The binder covered a largely helical surface of an Antitoxin Xre/MbcA/ParS-like toxin-binding domain-containing protein from Andreprotevia, where hydrophobic side chains lay among charged and polar ones. The starting design was a 67-residue helical minibinder. All structures and effects described here were predicted, and none rested on a binding measurement.

Target sequence: MAHHLKILRIAQELDEQLADQPELRAELMMLAENAPHELLPWLNVVEHAESVLGDLHSAVAWFRNPESTLNGATPASLLYQPDGVELAQTILTKMQQKKRF

Starting binder sequence: PPHLNIAAVFAASYLRWYEEKVREARRRGASGEELEELEEELRALRRRAERIIREAIEEYERERRRR

Predicted complex (target, then binder):
């Protein structure tokens, strides 16, 4: 089973989209180089976002752009918070619940 | 040098982290079943990581040749 291979694909999409956000790109690069086990949960957040939003491009766009439930902060800004992964996953779960069946 | 993109750096770093995870499991005497599962996952990760790293190196070399 290749469960983690999708995670590497997500990292590629991040790299493609972050050219115009050099500070966020540098932060993720630092995690990738120095603490890959700390970056992995964030790649899982983007994977969850892909399942909610329907495609990977939109998932990375959600991660890097202002989020209304965060008063205009980006989900990426949660990298600096101890429970940031849990908060990001909660936002996604609530978005998923608001979709009609 | 493939310091060029997040995917290549993460692939190399995560592969090294996972290799150490397997070495630690061997040192603590993990079961043959646990080691087989870890090694199978390591082979899959290595294959994908090497492709990503190779592609990053090739892209870097193409950019250098344009100058």
């Amino acid at each position: 089973m290749a469960h983690h291979l999708k995670i590497l694909r997500i990292a590629q999409e991040l790299d493609e989209q972050l050219a115009d956000q050099p500070e966020l790109r540098a932060e993720l690069m630092m995690l990738a180089e120095n603490a890959p086990h700390e970056l992995l949960p964030w790649l899982n957040v983007v994977e969850h976002a892909e399942s909610v939003l329907g495609d990977l491009h939109s998932a990375v766009a959600w991660f890097r752009n202002p989020e209304s439930t965060l008063n205009g902060a980006t989900p990426a800004s949660l990298l600096y918070q101890p429970d940031g992964v849990e908060l990001a996953q909660t936002i996604l779960t609530k978005m998923q619940q608001k979709k009609r069946f | 040098p493939p310091h060029l993109n997040i995917a290549a750096v993460f692939a190399a770093s995560y592969l090294r982290w996972y290799e150490e995870k397997v070495r630690e499991a061997r040192r603590r005497g993990a079961s043959g079943e646990e080691l087989e599962e870890l090694e199978e996952e390591l082979r899959a990760l290595r294959r994908r990581a090497e492709r990503i790293i190779r592609e990053a190196i090739e892209e870097y070399e193409r950019e250098r040749r344009r100058r």

At the outset, the binder's first helix laid I6, V9, F10, S13, Y14 and W17 against the target, and the backbones of binder L4 and I6 hydrogen-bonded to target R25 and D15, respectively. Every swap was made in the binder, and each mutant was compared with the reference, meaning the best design up to that point.

## Mutant 1: A7F

The A7F swap was expected to reduce affinity and was discarded. Binder A7, in the first helix, had only grazed target L8 and A11, and with phenylalanine the complex could not be modelled reliably. There was probably too little room for a ring.

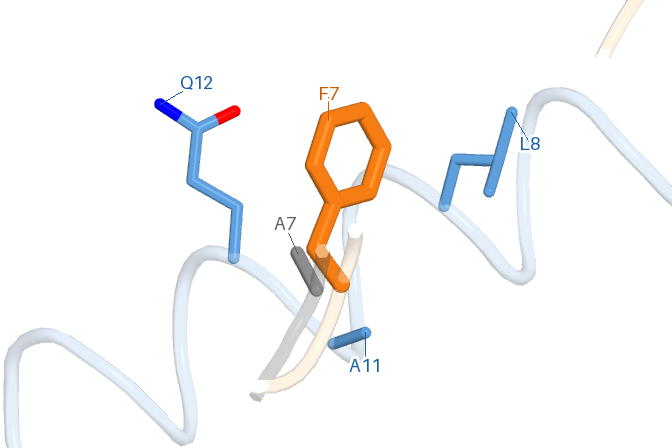
A7F beside target L8, A11 and Q12, with the old side chain in gray, the new one in orange and target residues in blue. Here and below, any dashes link polar atoms that lie close in one sampled model; the discussion ignores those that don't recur across predictions.

## Mutant 2: F10E and Y14M

Together, F10E and Y14M were expected to reduce affinity, and neither was kept. Binder F10 had rested in a hydrophobic patch of target I7, P36, L39, L40 and L43, with binder Y14 also covering P36 and L40. No dependable binding arrangement emerged. Burying a carboxylate there was plausibly costly, although the two swaps were not separated.

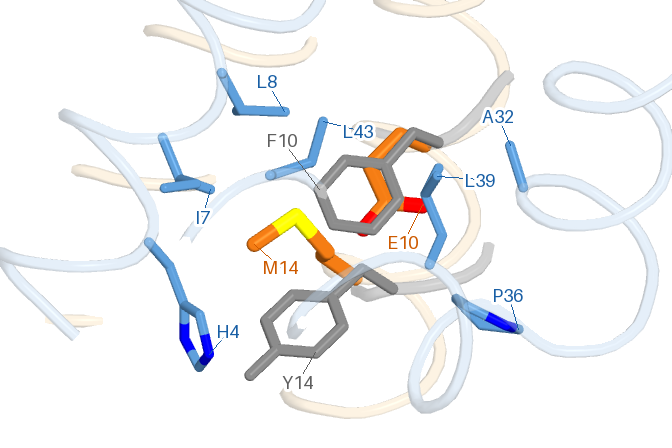
F10E and Y14M with target H4, I7, L8, A32, P36, L39 and L43.

## Mutant 3: S13A

Reduced affinity was predicted for S13A, so serine stayed. Binder S13 had hydrogen-bonded to the backbone of target A32 and E33 and lain against E33 and P36. Alanine kept only the P36 contact. A new contact between binder F10 and target A32 apparently did not make up for the missing hydroxyl.

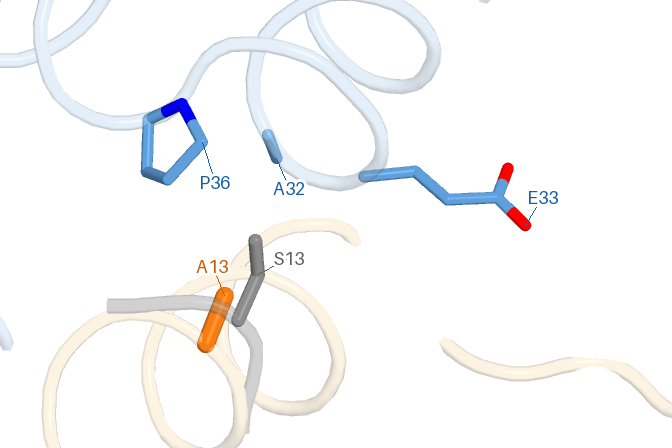
S13A beside target A32, E33 and P36.

## Mutant 4: F10M

On its own, F10M was expected to reduce affinity and was rejected. With methionine replacing the ring in the patch around target L39, the binder's placement became uncertain. Hydrophobicity alone seemed insufficient, perhaps because a flexible chain defined the fit poorly.

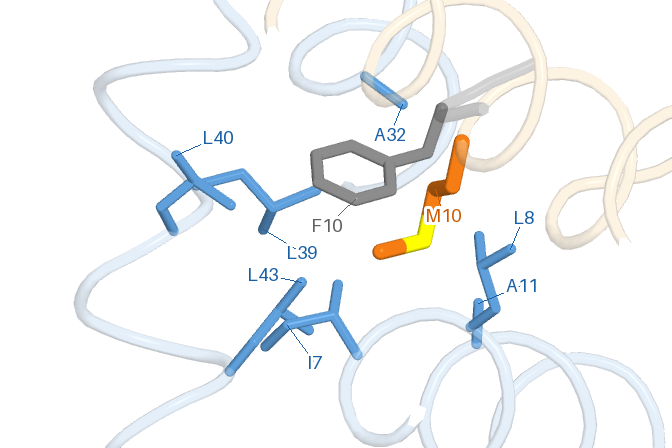
F10M among target I7, L8, A11, A32, L39, L40 and L43.

## Mutant 5: W17D

W17D lowered the expected affinity, leaving the reference unchanged. The tryptophan, farther along the first helix, had leaned on target H37, whereas aspartate scarcely reached P36 and H37. The binder shifted, and its Y14 left target P36, suggesting that the large ring had helped seat the helix.

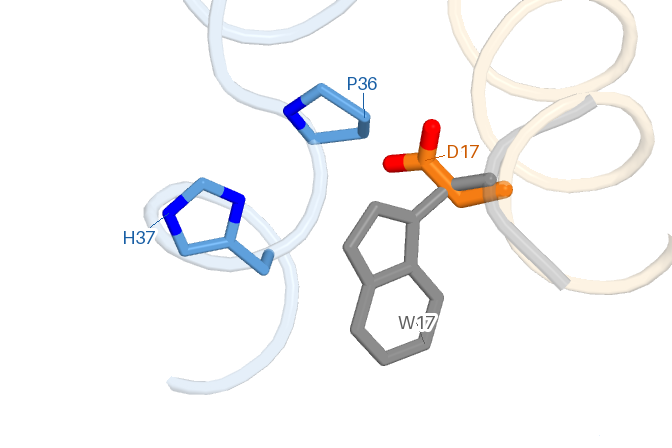
W17D beside target P36 and H37.

## Mutant 6: I6T

A large reduction in affinity was predicted for I6T, which was dropped. Binder I6, near the start of the first helix, had contacted target D15 and M29 in addition to its backbone bond to D15. Threonine gave no trustworthy model, consistent with a need for a larger, nonpolar side chain.

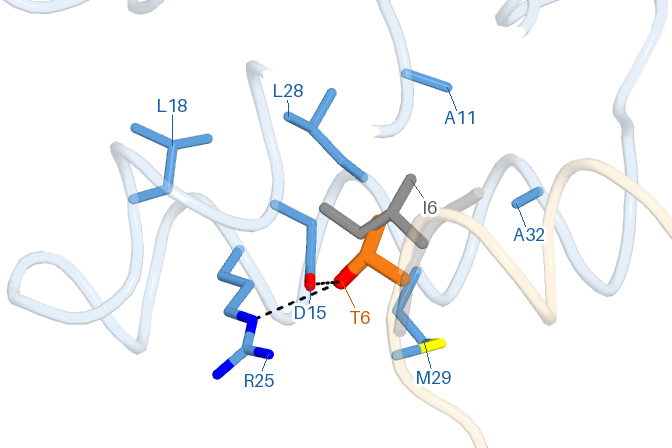
I6T among target A11, D15, L18, R25, L28, M29 and A32.

## Mutant 7: N5S

N5S was expected to enhance affinity, and this mutant became the reference. In the loop before the first helix, binder N5 had only brushed target D15 and M29. Serine formed a hydrogen bond to D15, its short side chain presumably placing the hydroxyl well for the carboxylate.

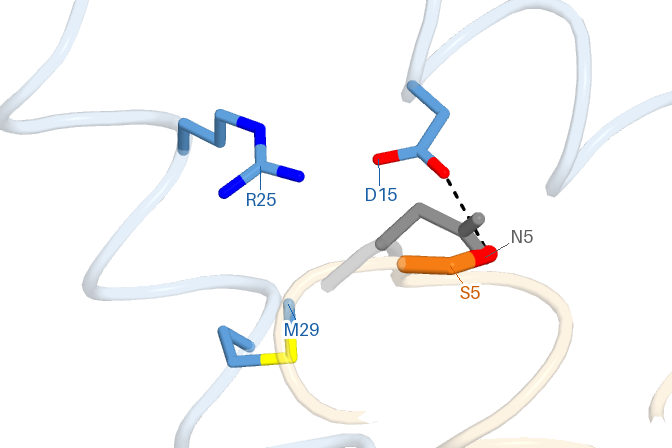
N5S near target D15, R25 and M29.

## Mutant 8: A7W

The A7W swap was expected to reduce affinity sharply and was not retained. Binder A7 now sat against target A11 and Q12, and tryptophan left the complex without a reliable structure. As with phenylalanine, crowding between the helices was the likely cause.

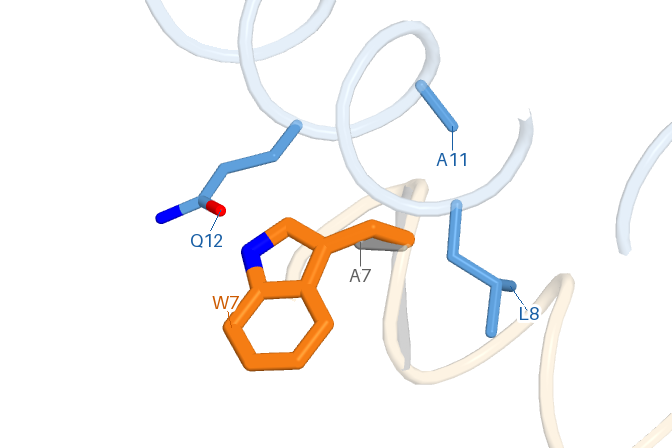
A7W beside target L8, A11 and Q12.

## Mutant 9: I6L and A44V

Combining I6L and A44V enhanced the predicted affinity, and both were carried forward. Binder L6 preserved the contacts with target D15 and M29 and also reached L14 and L28. In the second helix, V44 met target L5, where alanine had made no lasting contact.

Binder A7 gained packing and a backbone bond with target D15, and binder F10 reached target A32. Meanwhile, binder S13 lost its bond and packing with target E33, and binder Y14 left target P36. Wider hydrophobic coverage may have outweighed these losses, but neither swap could be credited alone.

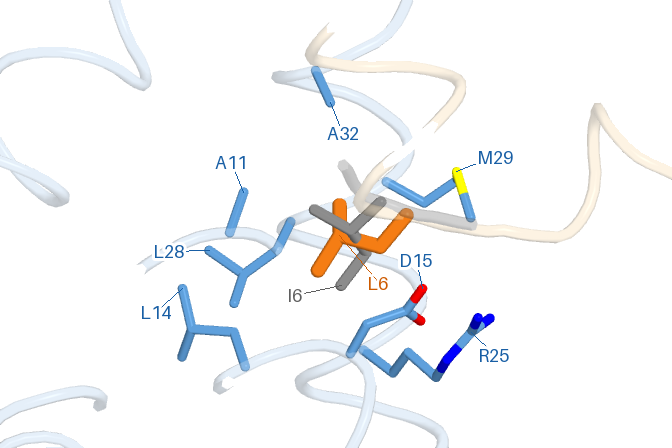
I6L among target A11, L14, D15, R25, L28, M29 and A32.

## Mutant 10: S5N and L6V

S5N with L6V was expected to reduce affinity greatly, so the reference stood. Binder N5 still hydrogen-bonded to target D15, while the shorter V6 lost target L14 and picked up R25. The backbone bonds from binder L4 to target R25 and binder A7 to target D15 disappeared. The pair may have loosened the anchoring of this end of the helix.

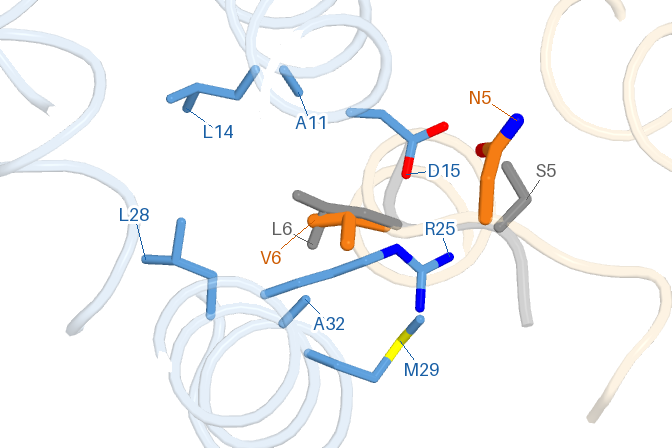
S5N and L6V with target L14, D15, R25, L28 and M29.

## Mutant 11: S5T and F10Y

Much lower affinity was predicted for S5T with F10Y, and both were discarded. Binder T5 lacked serine's hydrogen bond to target D15, against which binder L6 and A7 no longer packed. Binder E41 also lost packing with target H4, although binder S13 regained its bond to the target E33 backbone. Y10 touched the same residues as phenylalanine. Either disruption around D15 or a hydroxyl in the hydrophobic patch could have been responsible.

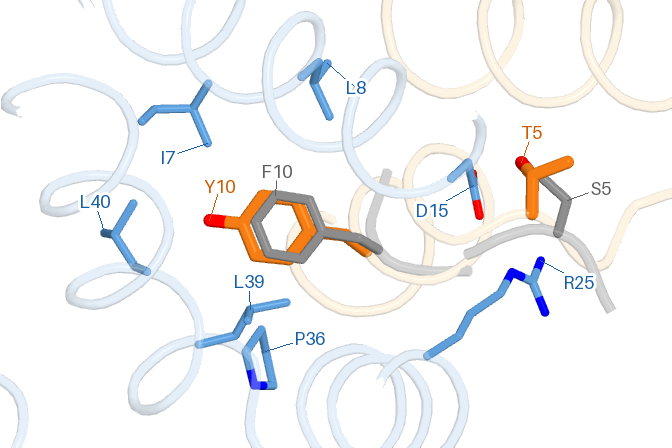
S5T and F10Y with target I7, L8, D15, R25, P36, L39 and L40.

## Mutant 12: V9A and Y14M

The pair V9A and Y14M was expected to reduce affinity substantially and was rejected. Binder V9 had spanned target M29, A32 and E33, of which alanine retained only E33. Binder Y14 had contacted target H4 and L40 and hydrogen-bonded to H4; methionine touched H4 and L8 without that bond. Binder L4 also lost its bond to target R25, and packing around target D15 thinned. Losses at either position may have mattered.

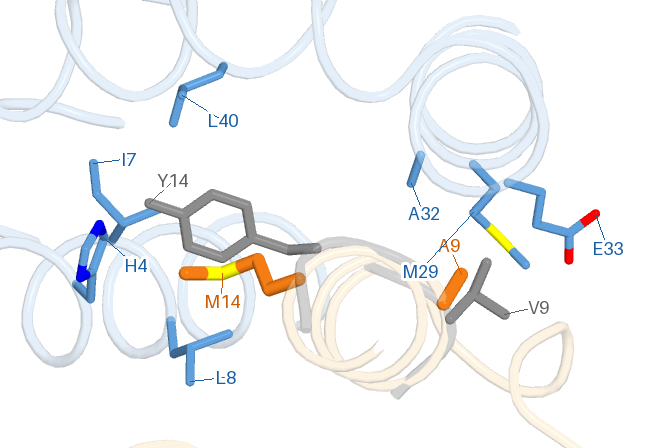
V9A and Y14M with target H4, I7, L8, M29, A32, E33 and L40.

## Mutant 13: V9I and E41K

V9I and E41K together brought a large drop in expected affinity, and neither was adopted. Although larger than valine, binder I9 lost target M29. On the second helix, E41 had hydrogen-bonded to target H4, which lysine hardly touched. Losing an acceptor for the histidine was one plausible cause, and renewed contacts of binder S13 and Y14 with target E33 and P36 evidently did not compensate.

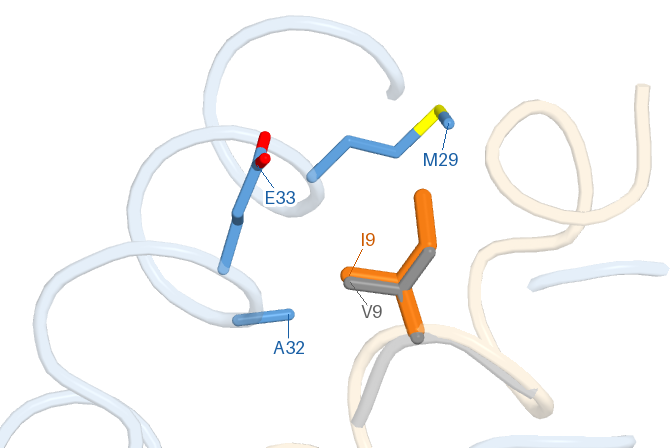
V9I beside target M29, A32 and E33.

## Mutant 14: L4N and Y18F

Enhanced affinity was predicted for L4N with Y18F, and both entered the reference. Binder N4 kept the loop's backbone bond to target R25, and binder F18, in the first helix, lay against target H4 as tyrosine had. Binder F10 additionally reached target A11, but these nearly unchanged contacts did not clearly explain the gain.

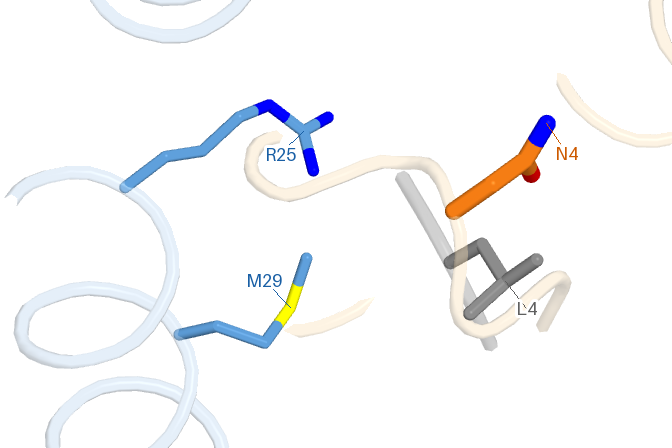
L4N near target R25 and M29.

## Mutant 15: F10I

F10I was expected to enhance affinity and was carried forward. Phenylalanine had contacted target I7, L8, A11, A32, P36, L39 and L43, whereas isoleucine kept only A11 and L39. Elsewhere, binder L6 gained target R25, binder W17 gained target L40, and binder S13 left target P36. A compact, branched side chain, less flexible than methionine, may have let the helix settle more favorably despite touching less itself.

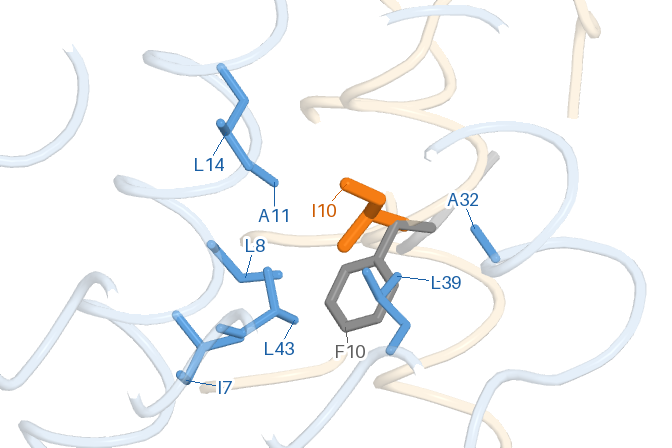
F10I among target I7, L8, A11, L14, A32, L39 and L43.

## Mutant 16: V9H

V9H left the expected affinity about the same, so valine remained. Histidine kept target M29 and E33, lost A32 and added a hydrogen bond to E33. Binder I10 reached target L43, but binder S5 lost its bond to target D15. These gains and losses may have cancelled.

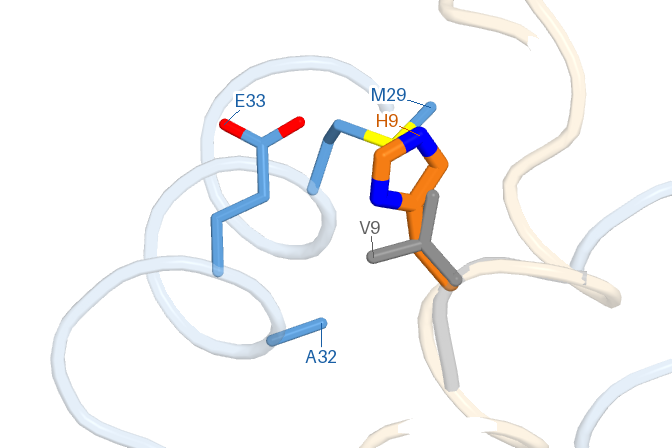
V9H beside target M29, A32 and E33.

## Mutant 17: S13A and I57E

Little change in affinity was predicted for S13A with I57E, and the pair was not kept. Alanine removed the bond from binder S13 to the target A32 backbone, while position 57 in the second helix made no persistent target contact with either side chain. Serine may have mattered less than in mutant 3 because its contacts with target E33 and P36 were already gone, though compensation by I57E remained possible.

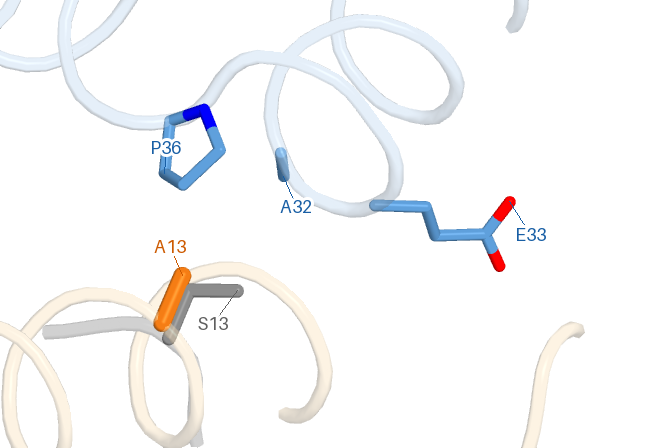
S13A with target A32, E33 and P36.

## Mutant 18: E20R

With E20R, affinity was expected to stay essentially level, and the reference was retained. Neither side chain at this first-helix position engaged the target steadily, which probably explained why the charge reversal was tolerated.

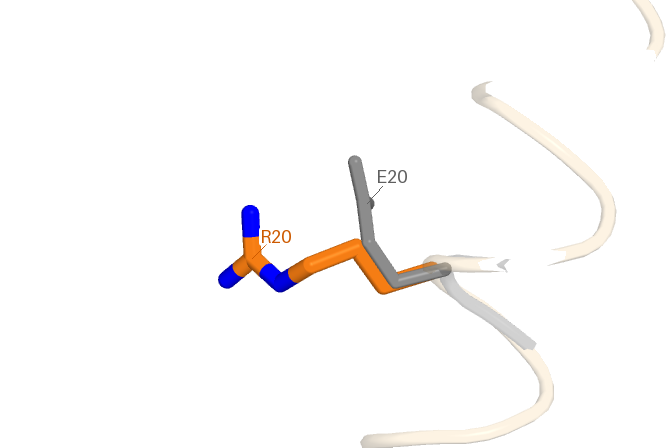
E20R, with no target residue near enough to be drawn.

## Mutant 19: E40M

E40M had no appreciable effect on predicted affinity and was not adopted. Binder E40, in the second helix, had rested against target M1, which the new methionine only skimmed. This contact with the target's terminal loop seemed to contribute little.

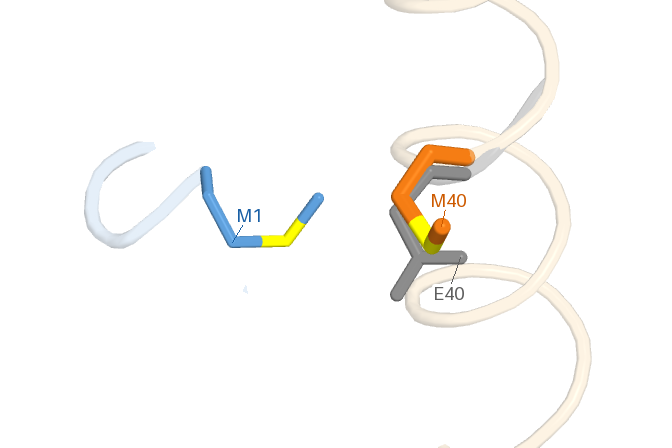
E40M beside target M1.

## The resulting design

The best design was mutant 15, which carried L4N, N5S, I6L, F10I, Y18F and A44V. Together, these swaps were expected to enhance affinity greatly over the start, and the interface was modelled with confidence.

Final binder sequence: PPHNSLAAVIAASYLRWFEEKVREARRRGASGEELEELEEELRVLRRRAERIIREAIEEYERERRRR

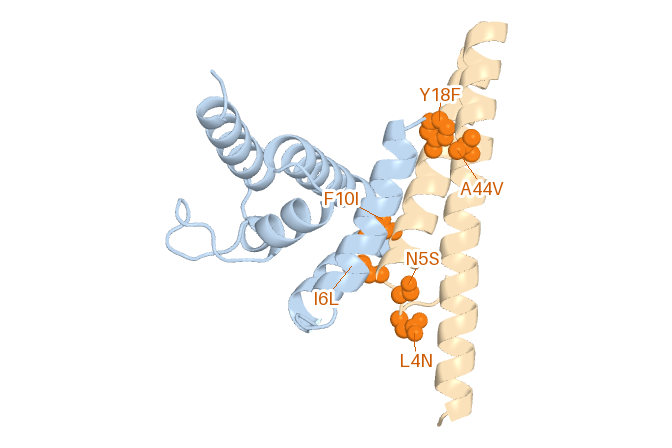
The whole final complex, with the target in pale blue, the binder in pale orange and side chains that differ from the start as orange spheres.

The predictions favored a polar anchor beside closely fitted hydrophobic packing. Binder S5 and the A7 backbone bonded to target D15, and the binder N4 backbone to target R25. Along the first helix, the preferred design placed leucine at position 6 against target L14, L28 and M29, a small alanine at 7, valine at 9 (where histidine was tolerated), and isoleucine at 10 against target A11 and L39. Binder S13 bonded to the target backbone, with a value that appeared to depend on context.

Farther along, aromatic binder residues Y14, W17 and F18 covered target H4 and L40, with binder Y14 and E41 hydrogen-bonding to H4. Second-helix residues V44, L45, R48 and I52 extended the packing around target L5 and L8, although their individual contributions were not isolated.

Single swaps argued against bulky rings at binder position 7, threonine at 6, methionine at 10 and aspartate at 17. Paired swaps cautioned, less specifically, against threonine at 5, valine at 6, alanine or isoleucine at 9, glutamate or tyrosine at 10, methionine at 14 and lysine at 41. Overall, the predictions appeared to favor side chains shaped to their site over those that simply touched more of the target.